# Reading an antibody interface with a carrier domain-containing protein

The starting design is an antibody Fv that sits against a largely helical face of its target, a carrier domain-containing protein, with VH making most of the contacts. All structures and binding outcomes here come from computation rather than experiment.

Target: MTVDVSALQEKIRDIIEQELELEPGELTGSGHFIDEYDADSLSLITILARIEKELGVAVPQDELPNMPNLDGVYAVVTKVAGREPQNA

Starting design: VH: QVQLQQSGPRLVRPSQTLSLTCAISGDSSSSTSKIESWIRQSPSRGLEWLGRTGRIGPGLNDYAVSVKSRITVNPDTSRNQFTLQLNSVTPEDTALYYCAREDINLPDGNFYFDYWGQGTLVTVSS VL: QSALTQPASVSGSPGQSITISCTGTSSDIGSDKHVSWYQQHPDKAPKVLLYEASKRPSGVSSRFSGSKSGNTASLTISGLQAEDQADYHCSSLGSRHMWVFGGGTKLTVL

This is the structural model for those sequences.
């Protein structure tokens, strides 16, 4: 997949908001999925499956401990996709 | 071909911990959408879902309310296995225990148990 | 007590059709809940017949069909055969992603 980082992150936010049933503005970068939004393992695994199916990025489940919040998901997806921002 | 092979003791004493292992073989597909569960069956309660884990550590597990205080499901991705531990068992925990796999096949939302272990009958008695 | 209610037993003759119902609360089996059906022969693990209330996995006979209306799902088996004699379980992924099961239905083929 060759989408830019900003577009990719927007789609990731949308997937997470839908699966955790969050209202606009409720999801923050540091908000802990389990502790603040009552995420369960099915919700988290479904998010990964949607990221793979819809965005073409296959995030292994063993990365889930590194993704307790949205910022973690952004970091892991960038690492797995091998898509560092190309700014220079 | 995917197989779930169970192992563990058939007799457990009251107040002890029931421990079962489920080994997964023959699965070459992506693991991102796979979820591992334990389900038990008894004449009095029928099939009863106990809990699930992804292929990650215990902090992301879901457990049925009825057993939540006593259950742990742990993955071991390096051995392609996962385990059930049920603490402080009583004769009411006597049942046929199954491990089973869920597969999330989006976009259709295909939630079901596609592969089951062979079953382990566990008797809890003195 | 099972969260989903199924008849304890049903019977039919070879060639006939039978229907097994599965009913619960909206939080357990309502409109957005994921229903599946399993067949279980004696001394065997359950085997999935239907998912999403009506869809068949590869290898499952078209004699098995399903539907869901309101809080009730139905499994229909047409053209009954002797090997259909088994227990049948409905299941639903209910609220907060907790799986619930029916009490099971024993099908006898006469």
């Amino acid at each position: 997949m060759t989408v830019d980082v900003s577009a990719l992150q927007e789609k990731i936010r949308d997937i997470i908001e839908q699966e955790l049933e969050l209202e606009p503005g409720e999801l923050t970068g540091s908000g802990h999925f389990i502790d603040e939004y009552d995420a369960d393992s099915l919700s988290l695994i479904t998010i990964l499956a949607r990221i793979e199916k819809e965005l073409g990025v296959a995030v292994p489940q063993d990365e889930l401990p590194n993704m307790p919040n949205l910022d973690g998901v952004y970091a892991v997806v960038t690492k797995v996709a091998g898509r560092e921002p190309q700014n220079a | 071909q995917v197989q779930l092979q169970q192992s563990g003791p058939r007799l457990v004493r009251p107040s002890q911990t029931l421990s079962l292992t489920c080994a997964i073989s023959g699965d070459s597909s992506s693991s991102t959408s796979k979820i591992e569960s334990w389900i038990r069956q008894s004449p009095s309660r029928g099939l009863e879902w106990l809990g699930r884990t992804g292929r990650i550590g215990p902090g992301l597990n879901d457990y049925a309310v009825s057993v939540k205080s006593r259950i742990t499901v742990n993955p071991d991705t390096s051995r392609n296995q996962f385990t059930l531990q049920l603490n402080s068992v009583t004769p009411e925990d006597t049942a046929l225990y199954y491990c089973a796999r869920e597969d999330i096949n989006l976009p259709d939302g295909n939630f079901y148990f596609d592969y089951w272990g062979q079953g382990t009958l566990v008797t809890v008695s003195s | 007590q099972s969260a989903l209610t199924q008849p304890a037993s049903v019977s039919g003759s070879p060639g006939q059709s039978i229907t097994i119902s599965c009913t619960g609360t909206s939080s357990d089996i309502g409109s957005d809940k994921h229903v599946s059906w399993y067949q279980q022969h004696p001394d065997k693990a359950p085997k999935v017949l239907l998912y999403e209330a009506s869809k068949r996995p590869s290898g499952v006979s078209s004699r098995f069909s399903g539907s869901k209306s309101g809080n009730t799902a139905s499994l229909t088996i047409s053209g009954l055969q002797a090997e259909d004699q088994a227990d049948y379980h409905c299941s639903s992924l209910g609220s907060r992603h907790m799986w619930v099961f029916g009490g099971g239905t024993k099908l006898t083929v006469l």

Numbering is sequential along each chain. VH I35, R52 and I104 and VL L93 and H97 gather around target L42. CDR-H1 hydrogen-bonds to target E52 and Q61, CDR-H2 covers target I34 and L64, and CDR-H3 reaches toward target K53. Each mutant is compared with the template, the best design so far.

## VH I104Q + VL H97W

What happens with glutamine at VH 104 and tryptophan at VL 97? The mutant is predicted to bind far more weakly. In the template, VH I104 rests on target L42 and T46, while VL H97 hydrogen-bonds to target D40 and S43. The mutant cannot be placed reliably, but lost nonpolar contact, disrupted hydrogen bonds or both could be responsible.

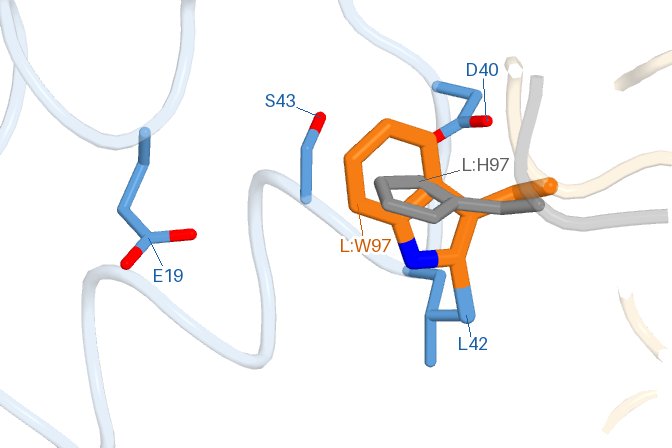
VL H97W beside target D40, L42 and S43, with the old side chain gray, the new one orange and target residues blue. In every panel, a dashed line is a polar contact in that particular model; the text follows the consensus of the predictions, so the two can differ.

## VH T32I

Can isoleucine stand in for threonine? Predicted affinity decreases. VH T32 hydrogen-bonds to target E52 and the backbone of target V59. Isoleucine is similarly branched but lacks the hydroxyl, a plausible cause, although its own position is uncertain.

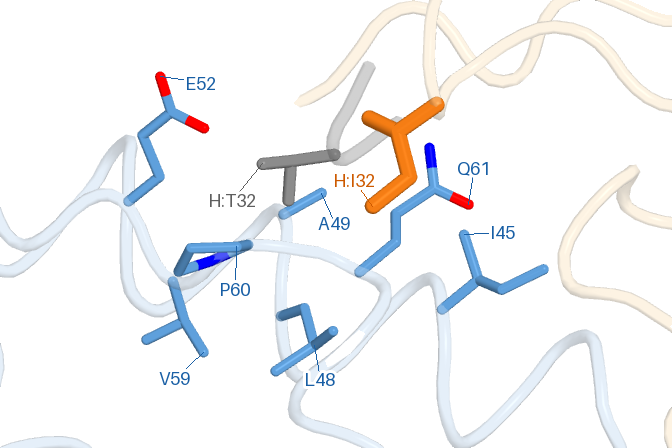
VH T32I near target L48, E52, V59 and Q61.

## VH R52S

What follows from shortening this arginine to serine? The mutation is predicted to be damaging. VH R52 lies against target L42. No dependable pose emerges for the mutant, but serine is probably too short to cover that leucine.

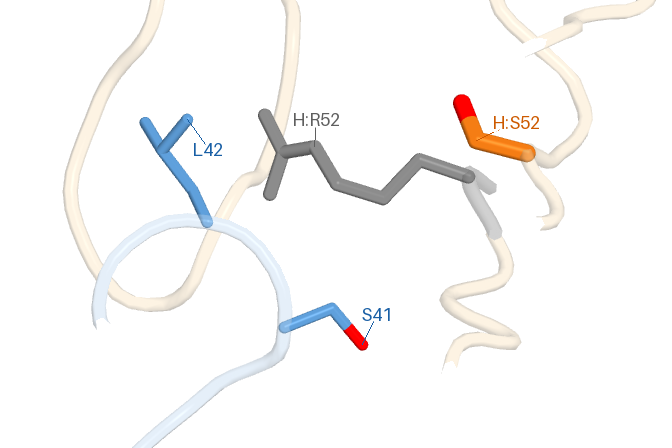
VH R52S beside target S41 and L42.

## VH L60T + VH N105H

How do threonine in CDR-H2 and histidine in CDR-H3 fare together? The pair is predicted to bind worse. VH L60 contacts target I34 and L64, whereas VH N105 only grazes target K53. Losing the leucine's nonpolar surface is a reasonable suspect, but the new pose is unresolved and neither mutation is tested alone.

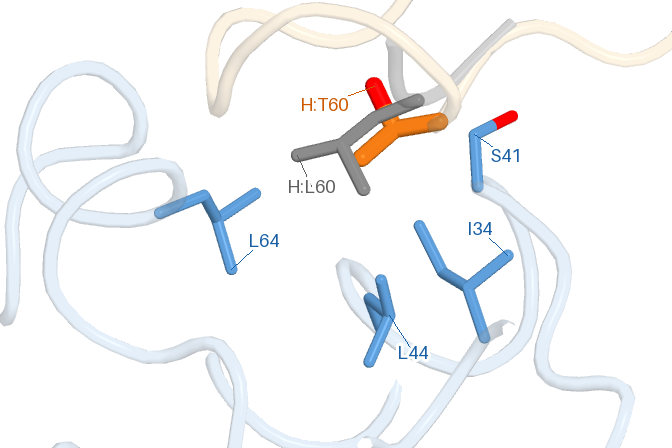
VH L60T laid onto the template's pose, near target I34, S41 and L64.

## VH K34T + VL L93Y

What about threonine at VH 34 with tyrosine at VL 93? Predicted affinity decreases sharply. VH K34 bonds to target Q61 through its backbone, which threonine could in principle also do. VL L93 touches target L42, where tyrosine may be too bulky. Without a trustworthy pose, the blame remains unassigned.

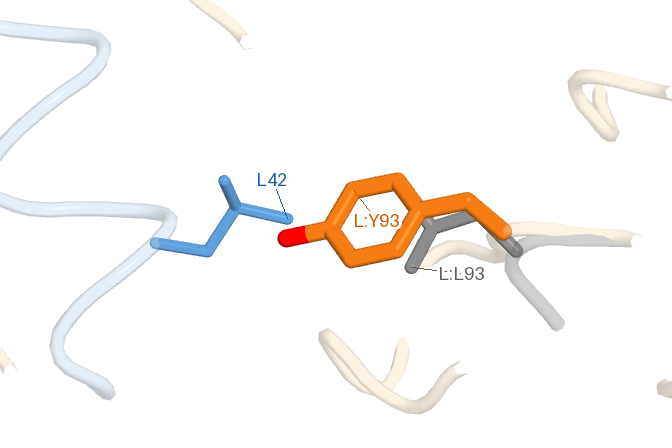
VL L93Y laid onto the template's pose, beside target L42.

## VH G54F

What does a phenylalanine do in place of glycine? This mutant is predicted to bind more tightly and becomes the template. VH G54 hardly reaches target I45 and Q61, but the ring settles against target S41, L42 and I45, plausibly burying more nonpolar surface.

The pose also shifts. VH L60 gains contact with target I45 and the VH N61 backbone bonds to target S41, while VH K34 loses its bond to target Q61. The ring's own contacts may therefore be only part of the explanation.

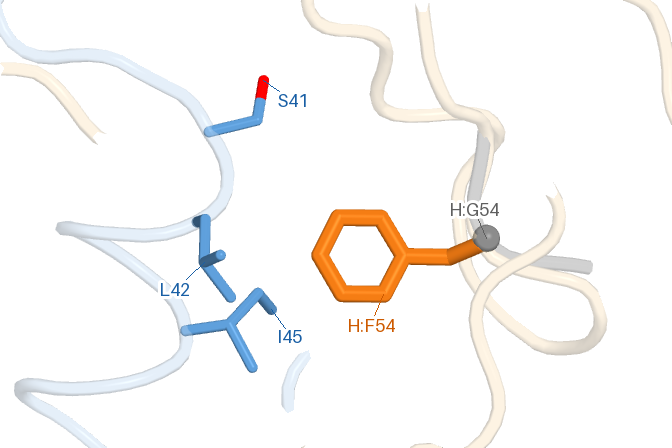
VH G54F near target S41, L42 and I45, with the old binder laid onto the new pose.

## VH P107T

How does CDR-H3 respond to threonine in place of proline? The change is predicted to be deleterious. Threonine still touches target K53, as proline does, but neighboring VH D108 loses its salt bridge to that lysine. Proline restricts the backbone and may hold the aspartate in position.

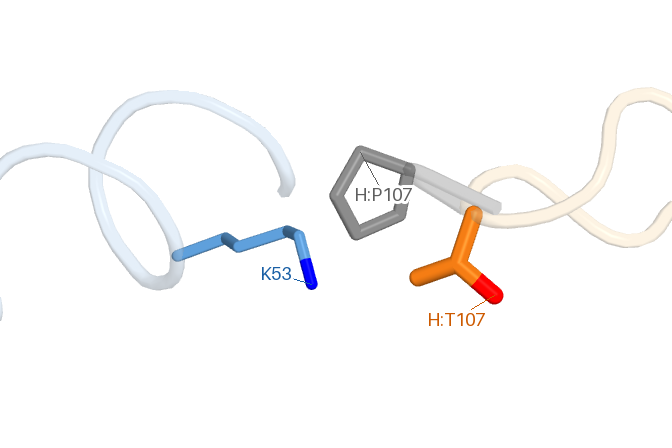
VH P107T beside target K53.

## VH P107E

And glutamate at the same position? The mutant is predicted to bind much worse. Despite their opposite charges, VH E107 scarcely meets target K53, and the VH D108 salt bridge disappears again. A complementary charge seems to offer little unless the loop presents it well.

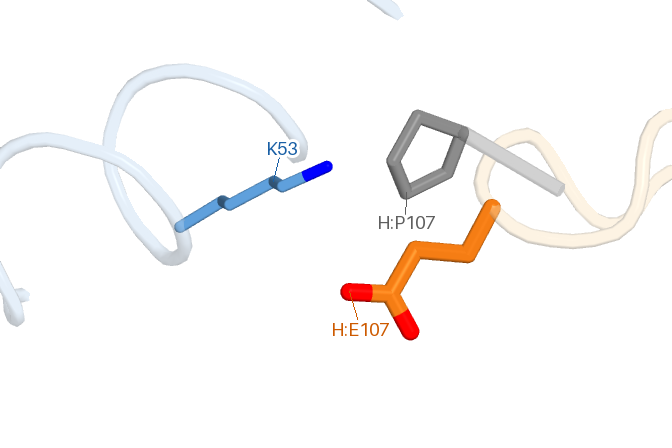
VH P107E beside target K53, with the old binder laid onto the new pose.

## VH L106Y + VL L93I

What if these leucines become tyrosine and isoleucine? The combination is predicted to be highly damaging. VH L106 contacts target T46 in this template, and tyrosine adds target L42 and A49. VL 93 only brushes target L42 either way. VH L60 loses contact with target I45, but the contacts do not readily explain so large a decline.

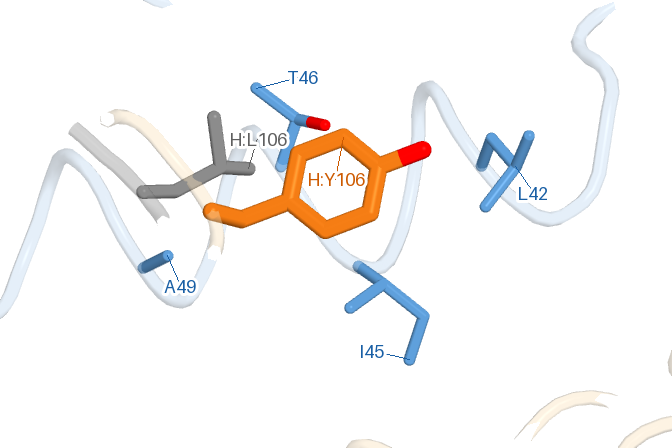
VH L106Y among target L42, I45, T46 and A49.

## VH F54V + VL D32Y

Where does valine at VH 54 with tyrosine at VL 32 leave the design? The pair is predicted to be roughly neutral, and the template stays. Valine gives up the ring's packing and just skims target S41, while VH F111 gains contact with target L42. VL 32 has no stable target contact before or after. The ring thus appears replaceable here, perhaps because other packing compensates.

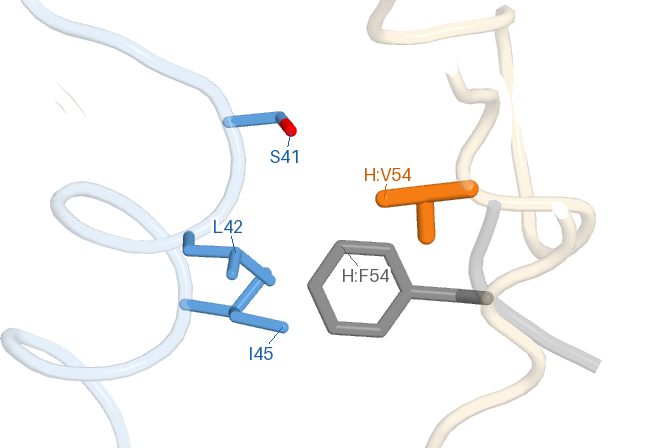
VH F54V near target S41, L42 and I45.

## VH P107Y

Does an aromatic ring suit the proline's position? Predicted affinity decreases. Tyrosine keeps the contact with target K53 and adds target R50, yet VH D108 loses its salt bridge. All three replacements share that loss, supporting the idea that proline shapes the loop.

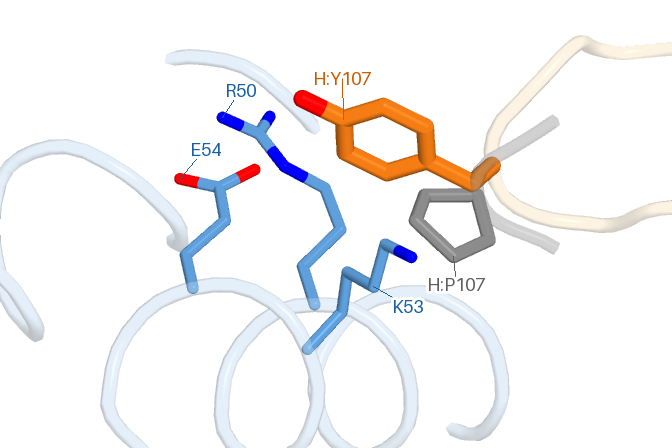
VH P107Y beside target R50, K53 and E54.

## VH S33I

What comes of exchanging this serine for isoleucine? The mutation is predicted to be beneficial and joins VH G54F in the template. Serine has no consistent target contact, and isoleucine only lightly touches target I45. Elsewhere, VH F111 meets target L42, while VH T32 and L60 lose packing against target Q61 and I45, respectively. Better cover of the nonpolar patch is possible, though these contacts give no clear explanation.

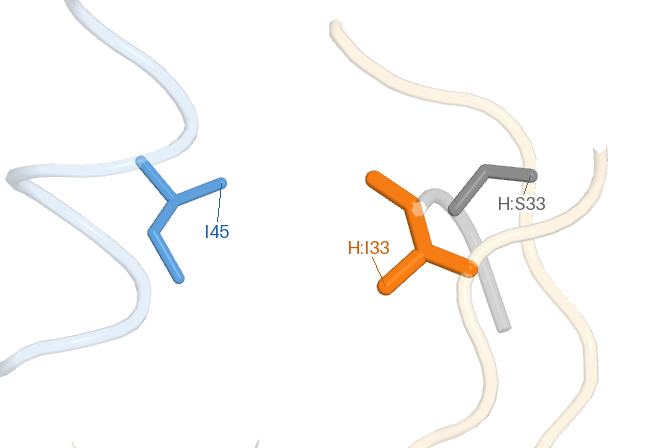
VH S33I beside target I45.

## VH L106W + VL R96I

How do tryptophan in CDR-H3 and isoleucine in CDR-L3 compare with the template? This mutant is predicted to bind far more weakly. VH L106 now lies on target L42 and I45, whereas tryptophan meets target A49 in a shifted pose. VL R96 hydrogen-bonds to the backbone of target L20, Y37 and D38, which an isoleucine side chain cannot do; it merely grazes target D40. Either loss could matter.

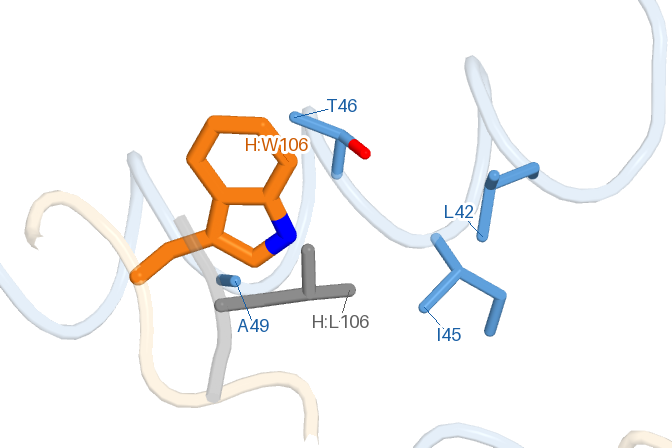
VH L106W near target L42, I45, T46 and A49.

## VH L60K

What is the effect of a positive charge here? The mutant is predicted to bind worse. Leucine rests against target S41 and L64; lysine instead touches target I34 and forms a salt bridge with target D38. Meanwhile, VH N61 and D62 lose hydrogen bonds to target S41 and the target L42 backbone, respectively. The new charge pair apparently does not repay those losses.

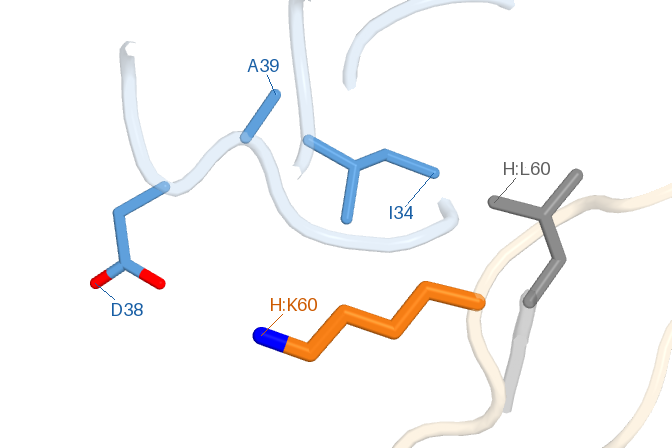
VH L60K near target I34, D38 and A39, with the old binder laid onto the new pose.

## VH G57V + VH G109P

What happens when two loop glycines become valine and proline? Predicted affinity increases greatly, and both mutations are kept. Neither glycine engages the target steadily, but VH V57 meets target L64 and VH P109 meets target A49. The pose shifts, bringing VH I33 against target I45 and Q61 while VH F54 leaves target L42. Added nonpolar contact and stiffer loops may both contribute, though neither mutation can be credited alone.

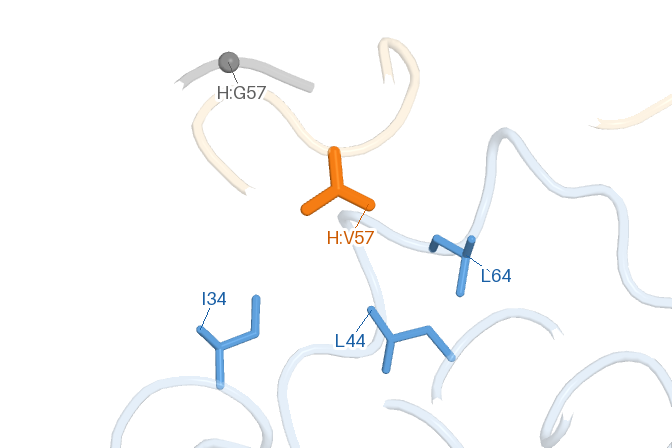
VH G57V near target I34, L44 and L64, with the old binder laid onto the new pose.

## The final design and what this target wants

The best design overall carries VH S33I + G54F + G57V + G109P and is predicted to bind far better than the start.

Final design: VH: QVQLQQSGPRLVRPSQTLSLTCAISGDSSSSTIKIESWIRQSPSRGLEWLGRTFRIVPGLNDYAVSVKSRITVNPDTSRNQFTLQLNSVTPEDTALYYCAREDINLPDPNFYFDYWGQGTLVTVSS VL: QSALTQPASVSGSPGQSITISCTGTSSDIGSDKHVSWYQQHPDKAPKVLLYEASKRPSGVSSRFSGSKSGNTASLTISGLQAEDQADYHCSSLGSRHMWVFGGGTKLTVL

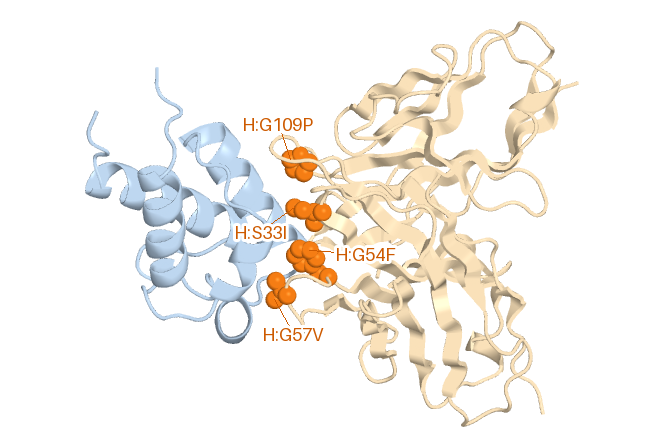
The final complex, with the target pale blue, the binder pale orange and side chains that differ from the start as orange spheres.

The predictions favor broad nonpolar coverage of the target's helices. VH I35, R52 and F111 and VL L93 surround target L42, and VH I33, F54 and I104 cover target I45. VH I56 and V57 meet target L64, while VH L106 and P109 lie on target A49. Aliphatic side chains supply much of this surface, and VH 54 may not need an aromatic ring.

At the edges, the predictions favor keeping threonine at VH 32 near target Q61, leucine at VH 60, and proline at VH 107 beside the salt bridge from VH D108 to target K53. VH D62 and VL H97 supply hydrogen bonds to target S41 and D40, respectively.

They disfavor shortening VH R52 to serine, or placing a charge at VH 60 or 107 simply because an opposite one lies nearby. Large aromatics at VH 106, VL 93 or VL 97, and loss of VL R96, also warrant caution, although that evidence comes only from paired mutations.